Q: Which surface does this minibinder cover on its target, the AbiV family abortive infection protein from Peptostreptococcus?

Target: MTDEIIEMARPGGGREPIEGDKRPKEKFLIKTTDEFNRCVDHIYDLLKSGYTLYREGIYSSSNLFSIVAIEEIVKVYNAIFSKDVDSYAGKGMGKRIFGPDYYLWMDDRLTDAVEEEDLKEIFDLYNSGALKDLKNDSLYCERRSDAILLPADHIDDKFARNMLLFAIQAYEDNLAGFSLYAIEISKKTDKLFEEIL

Starting binder: GLRQKLKDLLDRLNSKNVDELELAQYEAAEHVLEIMPEKAIRVGEINQEVMKMKRLINKGKATPQMMEDFKVIINEFIEIVKEAEGLL

Predicted starting complex, target first:
């Protein structure tokens, strides 16, 4: 690296920093039903993106959007009409959205569509926090020893489909009950679910 | 109104009317939150219990004790609706 480049990389050494933290670090709070409904629109766009990519056979990118949708569902769930969300100790995923009793009230459409061992794999990824790593693996290629690994090398049709069904179900089970608008959106997500069976 | 509709549906709650109860609950909840946004956490918890009870009823897994506990929760919500109506 030339001395000029090194000087440019140092504080005060060739450019003013554009505000180091570009956005204020405020608590993510949802204060009104209208704010919640806007978040629901965003989540639907993520699910629709995952659906669209899945239908085009772009499974790794579909999987990426399914995981991002799950993350946003958790974030919104933990923020629903609360002033105290940032005090929650959960790391990156916030409060868990599938409690220990979920199997008692889990929607039969999910267990009918996804084999038990596959669903267990997804729950294990969610519960262990490994979805963050899988998100990165869905996005970036990497060097393994003597080969480059692409996301498409290990994210196939079946896995992407199951993750998308899981993400759609996470929306239904955790957010659709919080407004009439969210119930209307659940009709659209139900259609996405049915179209990828 | 919505309070009486909820009471009537709750008294005869079964797999044939639980969807109607859920919709009535969510409609009333939206009205409550427009008037008393400070109730958001509790109202959301109640809405989630309605969804859970719907699934339990539809699976044939709702026990009499679960139904009685659910009645307590919905009657709490009905009182919240009544409180909201008193602020109008």
């Amino acid at each position: 690296m030339t001395d000029e480049i090194i000087e440019m990389a140092r504080p005060g050494g060739g450019r003013e920093p554009i505000e180091g933290d570009k956005r204020p670090k405020e608590k993510f709070l949802i204060k009104t039903t209208d704010e919640f409904n806007r978040c629901v629109d965003h989540i639907y766009d993520l699910l629709k993106s995952g659906y669209t990519l899945y239908r085009e056979g772009i499974y790794s990118s579909s999987n990426l959007f399914s995981i991002v949708a799950i993350e946003e569902i958790v974030k919104v769930y933990n923020a629903i009409f609360s002033k105290d969300v940032d005090s929650y100790a959960g790391k990156g995923m916030g409060k868990r959205i599938f409690g220990p009793d979920y199997y008692l009230w889990m929607d039969d459409r999910l267990t009918d569509a996804v084999e038990e061992e596959d669903l267990k794999e997804i729950f294990d990824l969610y519960n262990s926090g490994a979805l963050k790593d899988l998100k990165n693996d869905s996005l970036y290629c990497e060097r393994r020893s003597d080969a480059i690994l692409l996301p498409a090398d290990h994210i196939d049709d079946k896995f992407a489909r199951n993750m998308l069904l899981f993400a759609i179900q996470a929306y239904e089970d955790n957010l659709a009950g919080f407004s009439l608008y969210a119930i209307e959106i659940s009709k659209k997500t139900d259609k996405l679910f049915e179209e990828i069976l | 109104g919505l309070r009486q509709k909820l009471k009537d549906l709750l008294d005869r709650l079964n797999s044939k009317n639980v969807d109607e109860l859920e919709l009535a609950q969510y409609e009333a909840a939206e009205h409550v939150l427009e008037i008393m946004p400070e109730k958001a956490i509790r109202v959301g918890e109640i809405n989630q219990e309605v969804m859970k009870m719907k699934r339990l009823i539809n699976k044939g897994k709702a026990t009499p004790q679960m139904m009685e506990d659910f009645k307590v929760i919905i009657n709490e919500f009905i009182e919240i609706v009544k409180e909201a109506e008193g602020l109008l």

A: It covers a largely helical surface. Binder helix 2 lies against target Leu180 and Ile183, while helix 3 runs from target Phe81 past Gly177 to Trp105 and the acidic Asp107, Asp108 and Asp173. All structures and effects on binding here are computed, not measured, and reflect how a structure prediction model judges the interface.

Q: What does Arg55→Asn do in the binder?

A: It is predicted to impair binding, so the starting design remains the current lead. Arg55, on helix 3, forms salt bridges with target Asp107 and Asp173. Asparagine stays against target Trp105 and hydrogen-bonds to its backbone, but here that apparently does not repay the lost charge pairs.

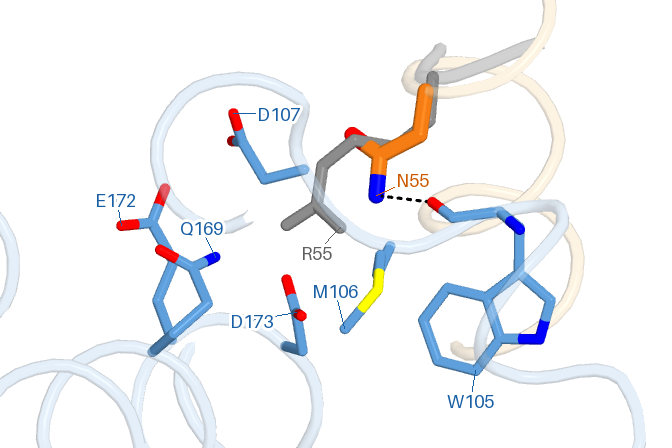
Binder Arg55→Asn, with the old side chain gray, the new one orange, and target residues including Trp105, Asp107 and Asp173 blue. Only one of the repeated predictions is pictured each time, with dashes for its possible hydrogen bonds; the text follows the consensus of the predictions, so the two can differ.

Q: And Glu22→Gln, on helix 2?

A: This mutant ranks better and becomes the current lead. Neither residue holds a lasting contact with the target. Elsewhere, binder Leu33 gains contact with target Ser179 and binder Met51 leaves target Trp105, but neither change clearly explains the gain.

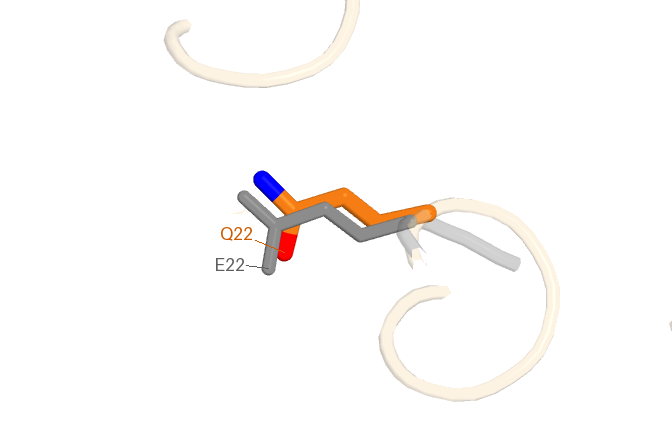
Binder Glu22→Gln, with the old binder overlaid on the new pose and no target residue near enough to draw.

Q: How does Glu45→His/Arg55→Met fare?

A: It ranks far worse and is dropped. In the current lead, these helix 3 residues respectively touch target Phe81 and pair with target Asp107 and Asp173. Methionine cannot form salt bridges, but the mutant has no reliable predicted placement, and the blame cannot be divided between the replacements.

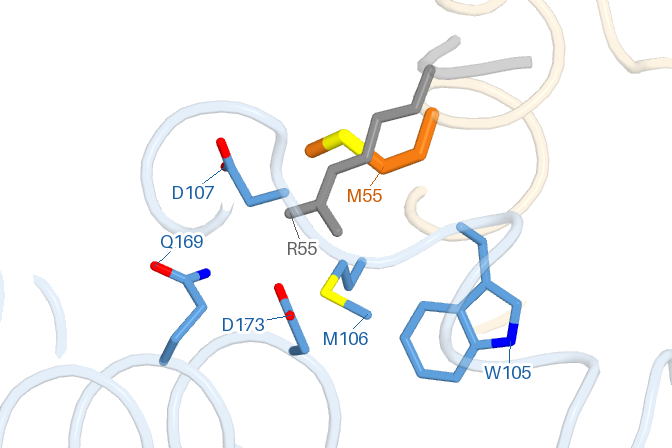
Binder Arg55→Met, with target Trp105, Asp107 and Asp173.

Q: What about Leu33→Trp?

A: It is predicted to improve binding and is carried forward. Leucine at this helix 2 position touches only target Ser179, whereas tryptophan also reaches Phe178, Leu180 and Ile183. The broad ring plausibly buries more hydrophobic surface. Binder Lys59 also picks up target Leu104.

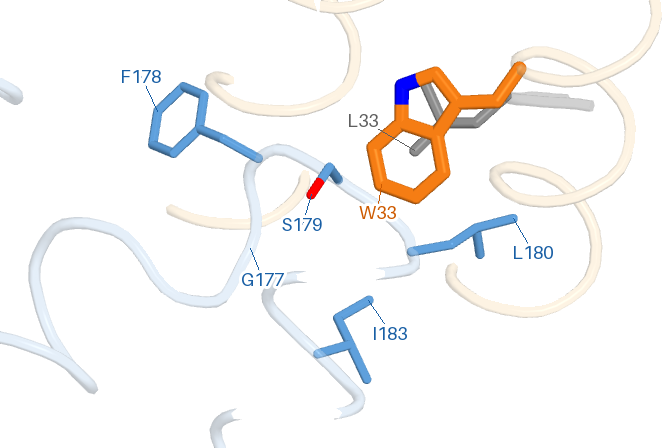
Binder Leu33→Trp, with target Phe178, Ser179, Leu180 and Ile183.

Q: What happens with Gly44→Ala, on helix 3?

A: It is predicted to be very damaging, and the current lead keeps glycine. Gly44 only grazes target Gly177 and Phe178, while alanine rests against Phe81 and Phe178. However, binder Arg55 loses a hydrogen bond to the target Trp105 backbone, and binder Lys59 loses target Leu104. In this setting, the added methyl may disturb the seating of the helix.

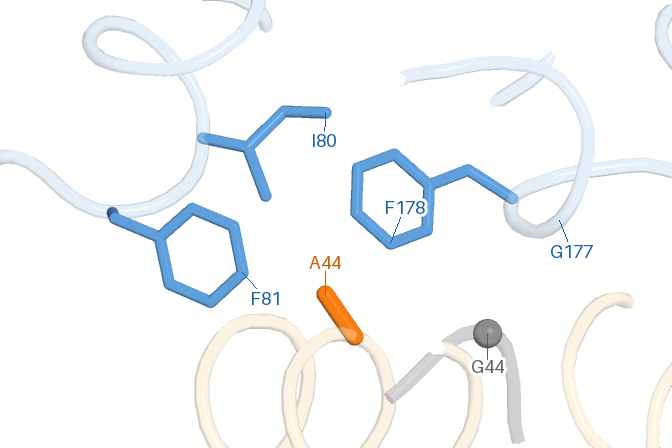
Binder Gly44→Ala, with target Phe81, Gly177 and Phe178.

Q: And Arg55→Asn, now with Gln22 and Trp33 present?

A: It ranks far worse, so arginine stays. The salt bridges to target Asp107 and Asp173 vanish again. Binder Lys59 gains a hydrogen bond to the target Leu104 backbone but stops packing against Leu104 and Trp105, and binder Leu56 also loses Leu104. This suggests a looser fit at that end of helix 3.

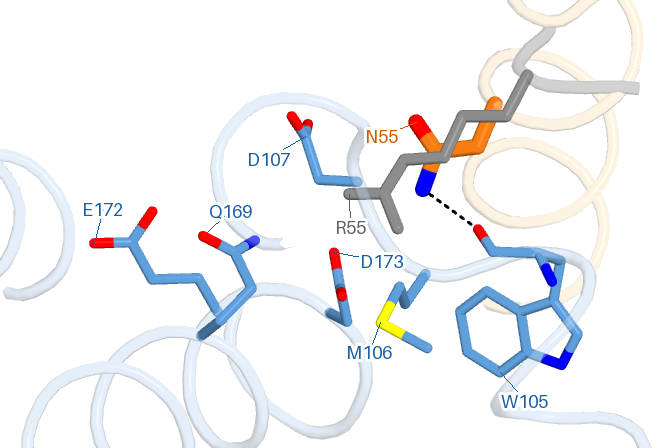
Binder Arg55→Asn, with target Trp105, Asp107 and Asp173.

Q: What does Ala40→Ser change?

A: It is predicted to impair binding and is not kept. Both side chains, on helix 3, only brush target Thr33, so the contacts offer no explanation. Serine's lower preference for helices might contribute.

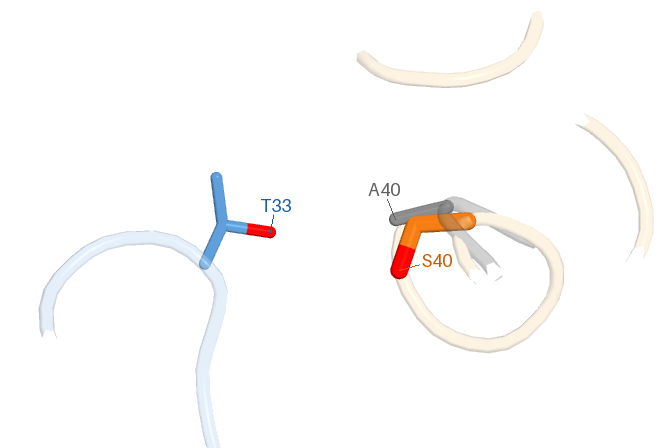
Binder Ala40→Ser, with target Thr33.

Q: How about Tyr26→Val, on helix 2?

A: This replacement is predicted to be advantageous and joins the current lead. By this stage Tyr26 has no stable target contact, whereas valine nestles against target Ser179, Leu180 and Ile183. The binder shifts: its Leu23, Glu27 and Glu30 meet target Ile183, Leu180 and Thr33 respectively, while its Trp33 leaves target Phe178, Ser179 and Leu180. A compact hydrophobic side chain seems to let more of helix 2 settle onto the target.

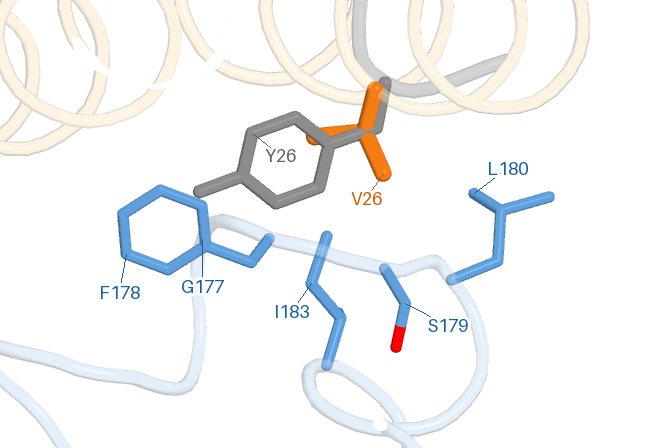
Binder Tyr26→Val, with the old binder overlaid on the new pose beside target Ser179, Leu180 and Ile183.

Q: What comes of Asn47→Tyr?

A: The mutant ranks worse and is set aside. Asn47, on helix 3, hydrogen-bonds to the target Gly177 backbone and touches Phe178. Tyrosine trades these for packing against target Ala176, Gly177 and Ile183. The binder moves, its Trp33 gaining contacts as its Leu23 and Val26 lose some. The small amide probably suits this stretch of backbone better than a bulky ring.

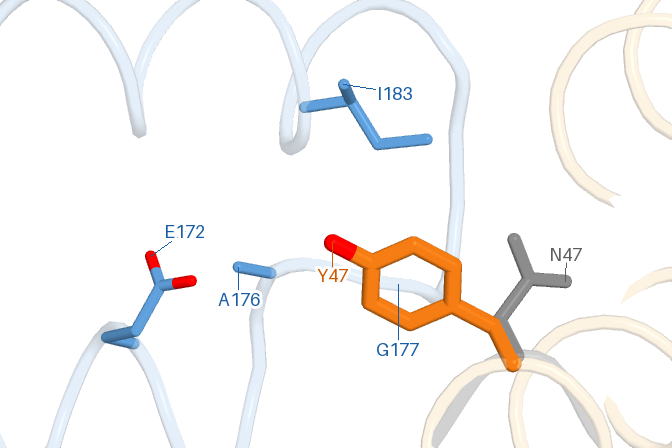
Binder Asn47→Tyr, with the old binder overlaid on the new pose beside target Ala176, Gly177 and Ile183.

Q: And Glu27→Tyr?

A: It is predicted to impair binding severely, so glutamate stays. Either residue at this helix 2 position lies against target Leu180, which leaves the large drop unexplained.

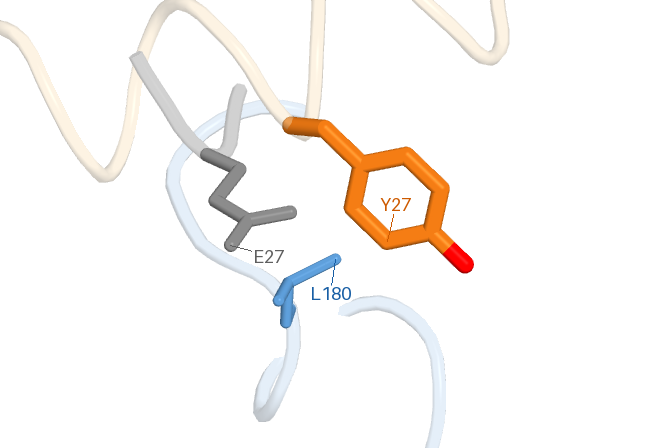
Binder Glu27→Tyr, with target Leu180.

Q: Where does Val26→Leu rank?

A: Far worse, and valine is retained. Leucine merely skims target Ile183, giving up valine's hold on Ser179 and Leu180. The binder shifts so that its Trp33 returns to target Phe178, Ser179 and Leu180, while its Leu23, Glu27 and Glu30 lose the contacts that came with valine. Like tyrosine, leucine may be too large for that arrangement.

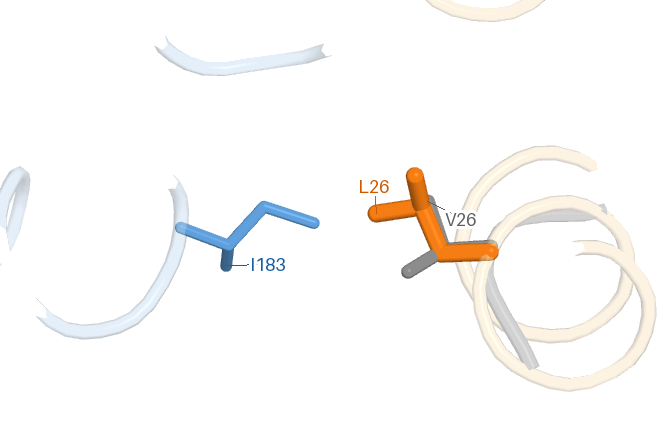
Binder Val26→Leu, with the old binder overlaid on the new pose beside target Ile183.

Q: What about Gly44→Ala/Arg55→Asn?

A: The pair is predicted to improve binding, and both replacements are carried forward. Ala44 sits against target Phe81 and Phe178, which glycine hardly reaches. Asn55 gives up the salt bridges but hydrogen-bonds to the target Trp105 backbone and to Asp173, the latter bond absent from the earlier Asn55 mutants. Binder Val26 also gains target Gly177.

Each replacement alone ranks worse or far worse in earlier designs, all lacking Val26. The reversal could reflect the pairing, the shifted pose or both, so neither replacement earns separate credit.

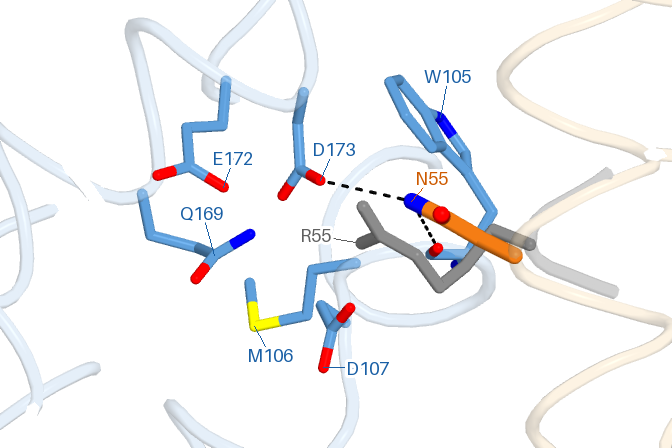
Binder Arg55→Asn, with target Trp105, Asp107 and Asp173.

Q: What does Glu45→Asp do?

A: It is predicted to be tolerated, ranking about the same, and the current lead stands. Both acids touch target Phe81, so the extra length of glutamate appears unnecessary.

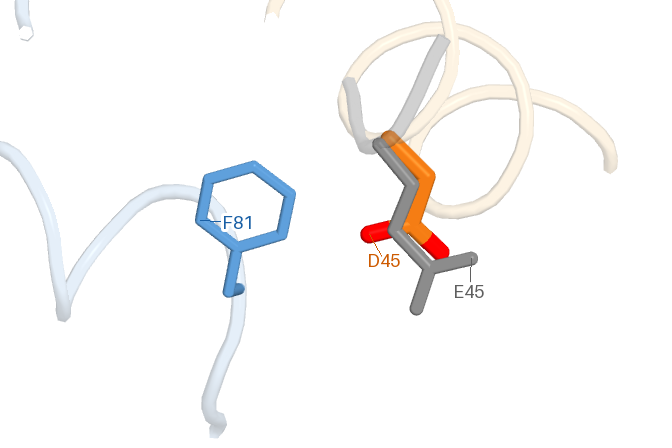
Binder Glu45→Asp, with target Phe81.

Q: And Ile41→Trp, on helix 3?

A: The ranking is essentially unchanged, so isoleucine stays. Tryptophan keeps the contact with target Phe81 and extends to Ser82 and Lys83. Those polar neighbours may offer a large ring little reward.

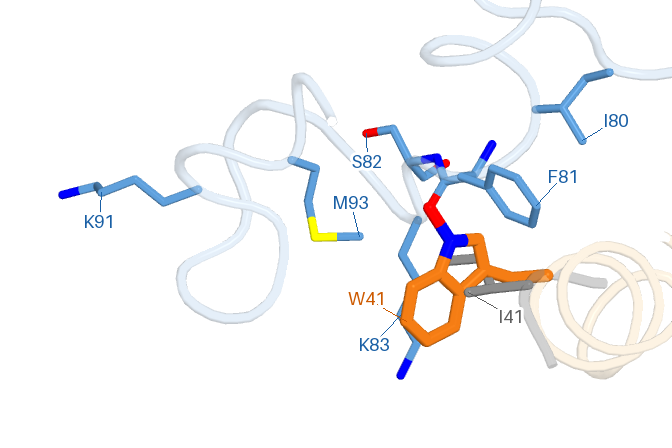
Binder Ile41→Trp, with target Phe81, Ser82 and Lys83.

Q: How does Ala40→Glu compare?

A: It ranks about level and is not adopted. Alanine has no persistent contact here, while glutamate forms a salt bridge with target Lys83. Binder Glu30 gains packing against target Leu180, binder Met51 moves from target Asp173 to Asn174 and Gly177, and binder Ala44 loses target Phe178. The gains and losses may cancel.

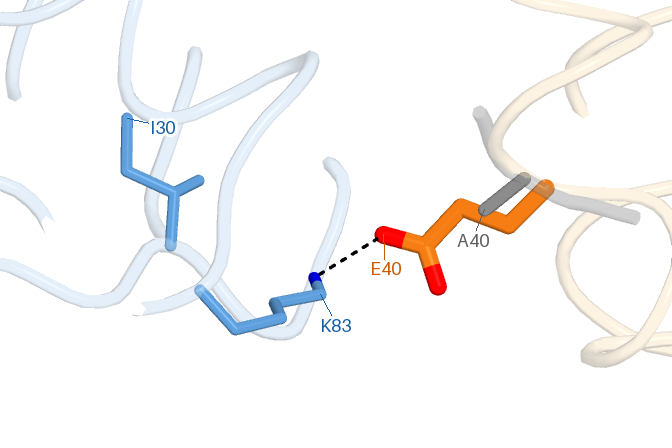
Binder Ala40→Glu, with target Ile30 and Lys83.

Q: What about Leu23→Ile?

A: It is predicted to be tolerated without benefit, so leucine remains. Leu23, on helix 2, leans on target Ile183, while isoleucine only grazes Leu180 and Ile183. Close packing here seems to matter little.

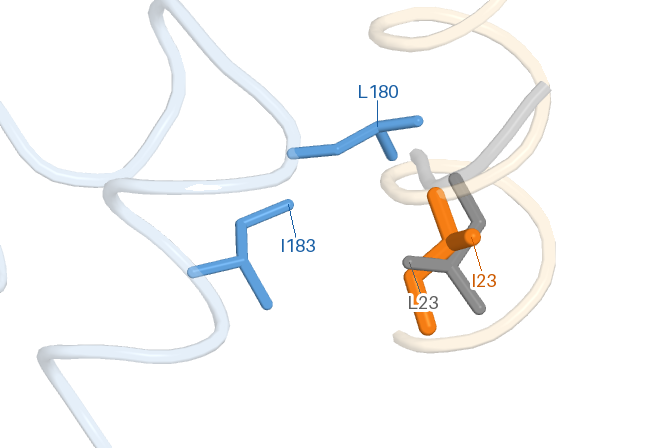
Binder Leu23→Ile, with target Leu180 and Ile183.

Q: Which design ranks best overall?

A: The one carrying Glu22→Gln/Tyr26→Val/Leu33→Trp/Gly44→Ala/Arg55→Asn. It ranks far better than the start, and its interface is predicted with confidence.

Its sequence is: GLRQKLKDLLDRLNSKNVDELQLAQVEAAEHVWEIMPEKAIRVAEINQEVMKMKNLINKGKATPQMMEDFKVIINEFIEIVKEAEGLL

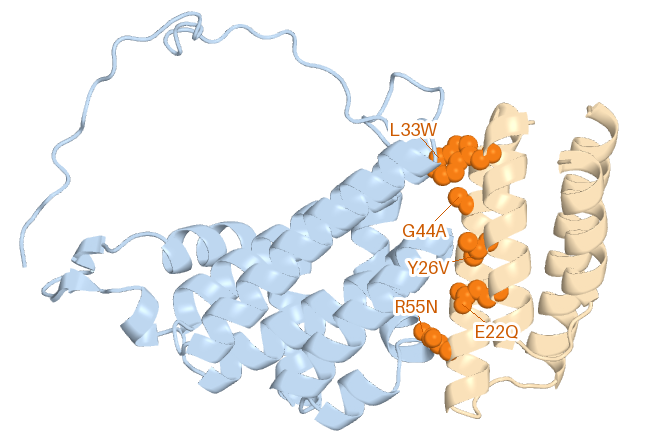
The whole final complex, with the target pale blue, the binder pale orange, and side chains that differ from the start as orange spheres.

Q: What does this target want from a binder?

A: On binder helix 2, the predictions favor a compact valine at 26 against target Gly177, Ser179, Leu180 and Ile183, with Glu27 and Glu30 alongside. They also favor glutamine at 22, for unclear reasons, and a large aromatic at 33, where tryptophan ends up against target Ile30 through Thr33.

On helix 3, they favor a small alanine at 44 against target Phe81 and Phe178, together with an asparagine at 55 that hydrogen-bonds to target Trp105 and Asp173. Binder Asn47 supplies an amide for the target Gly177 backbone, and binder Lys59 a positive charge for target Asp108 and hydrogen bonds to the nearby backbone.

They disfavor leucine or tyrosine at 26, tyrosine at 27 or 47, serine at 40, and His45 combined with Met55. Ala44 and Asn55 are supported only as a pair in the Val26 design, and reaching for target Lys83 brings no predicted gain.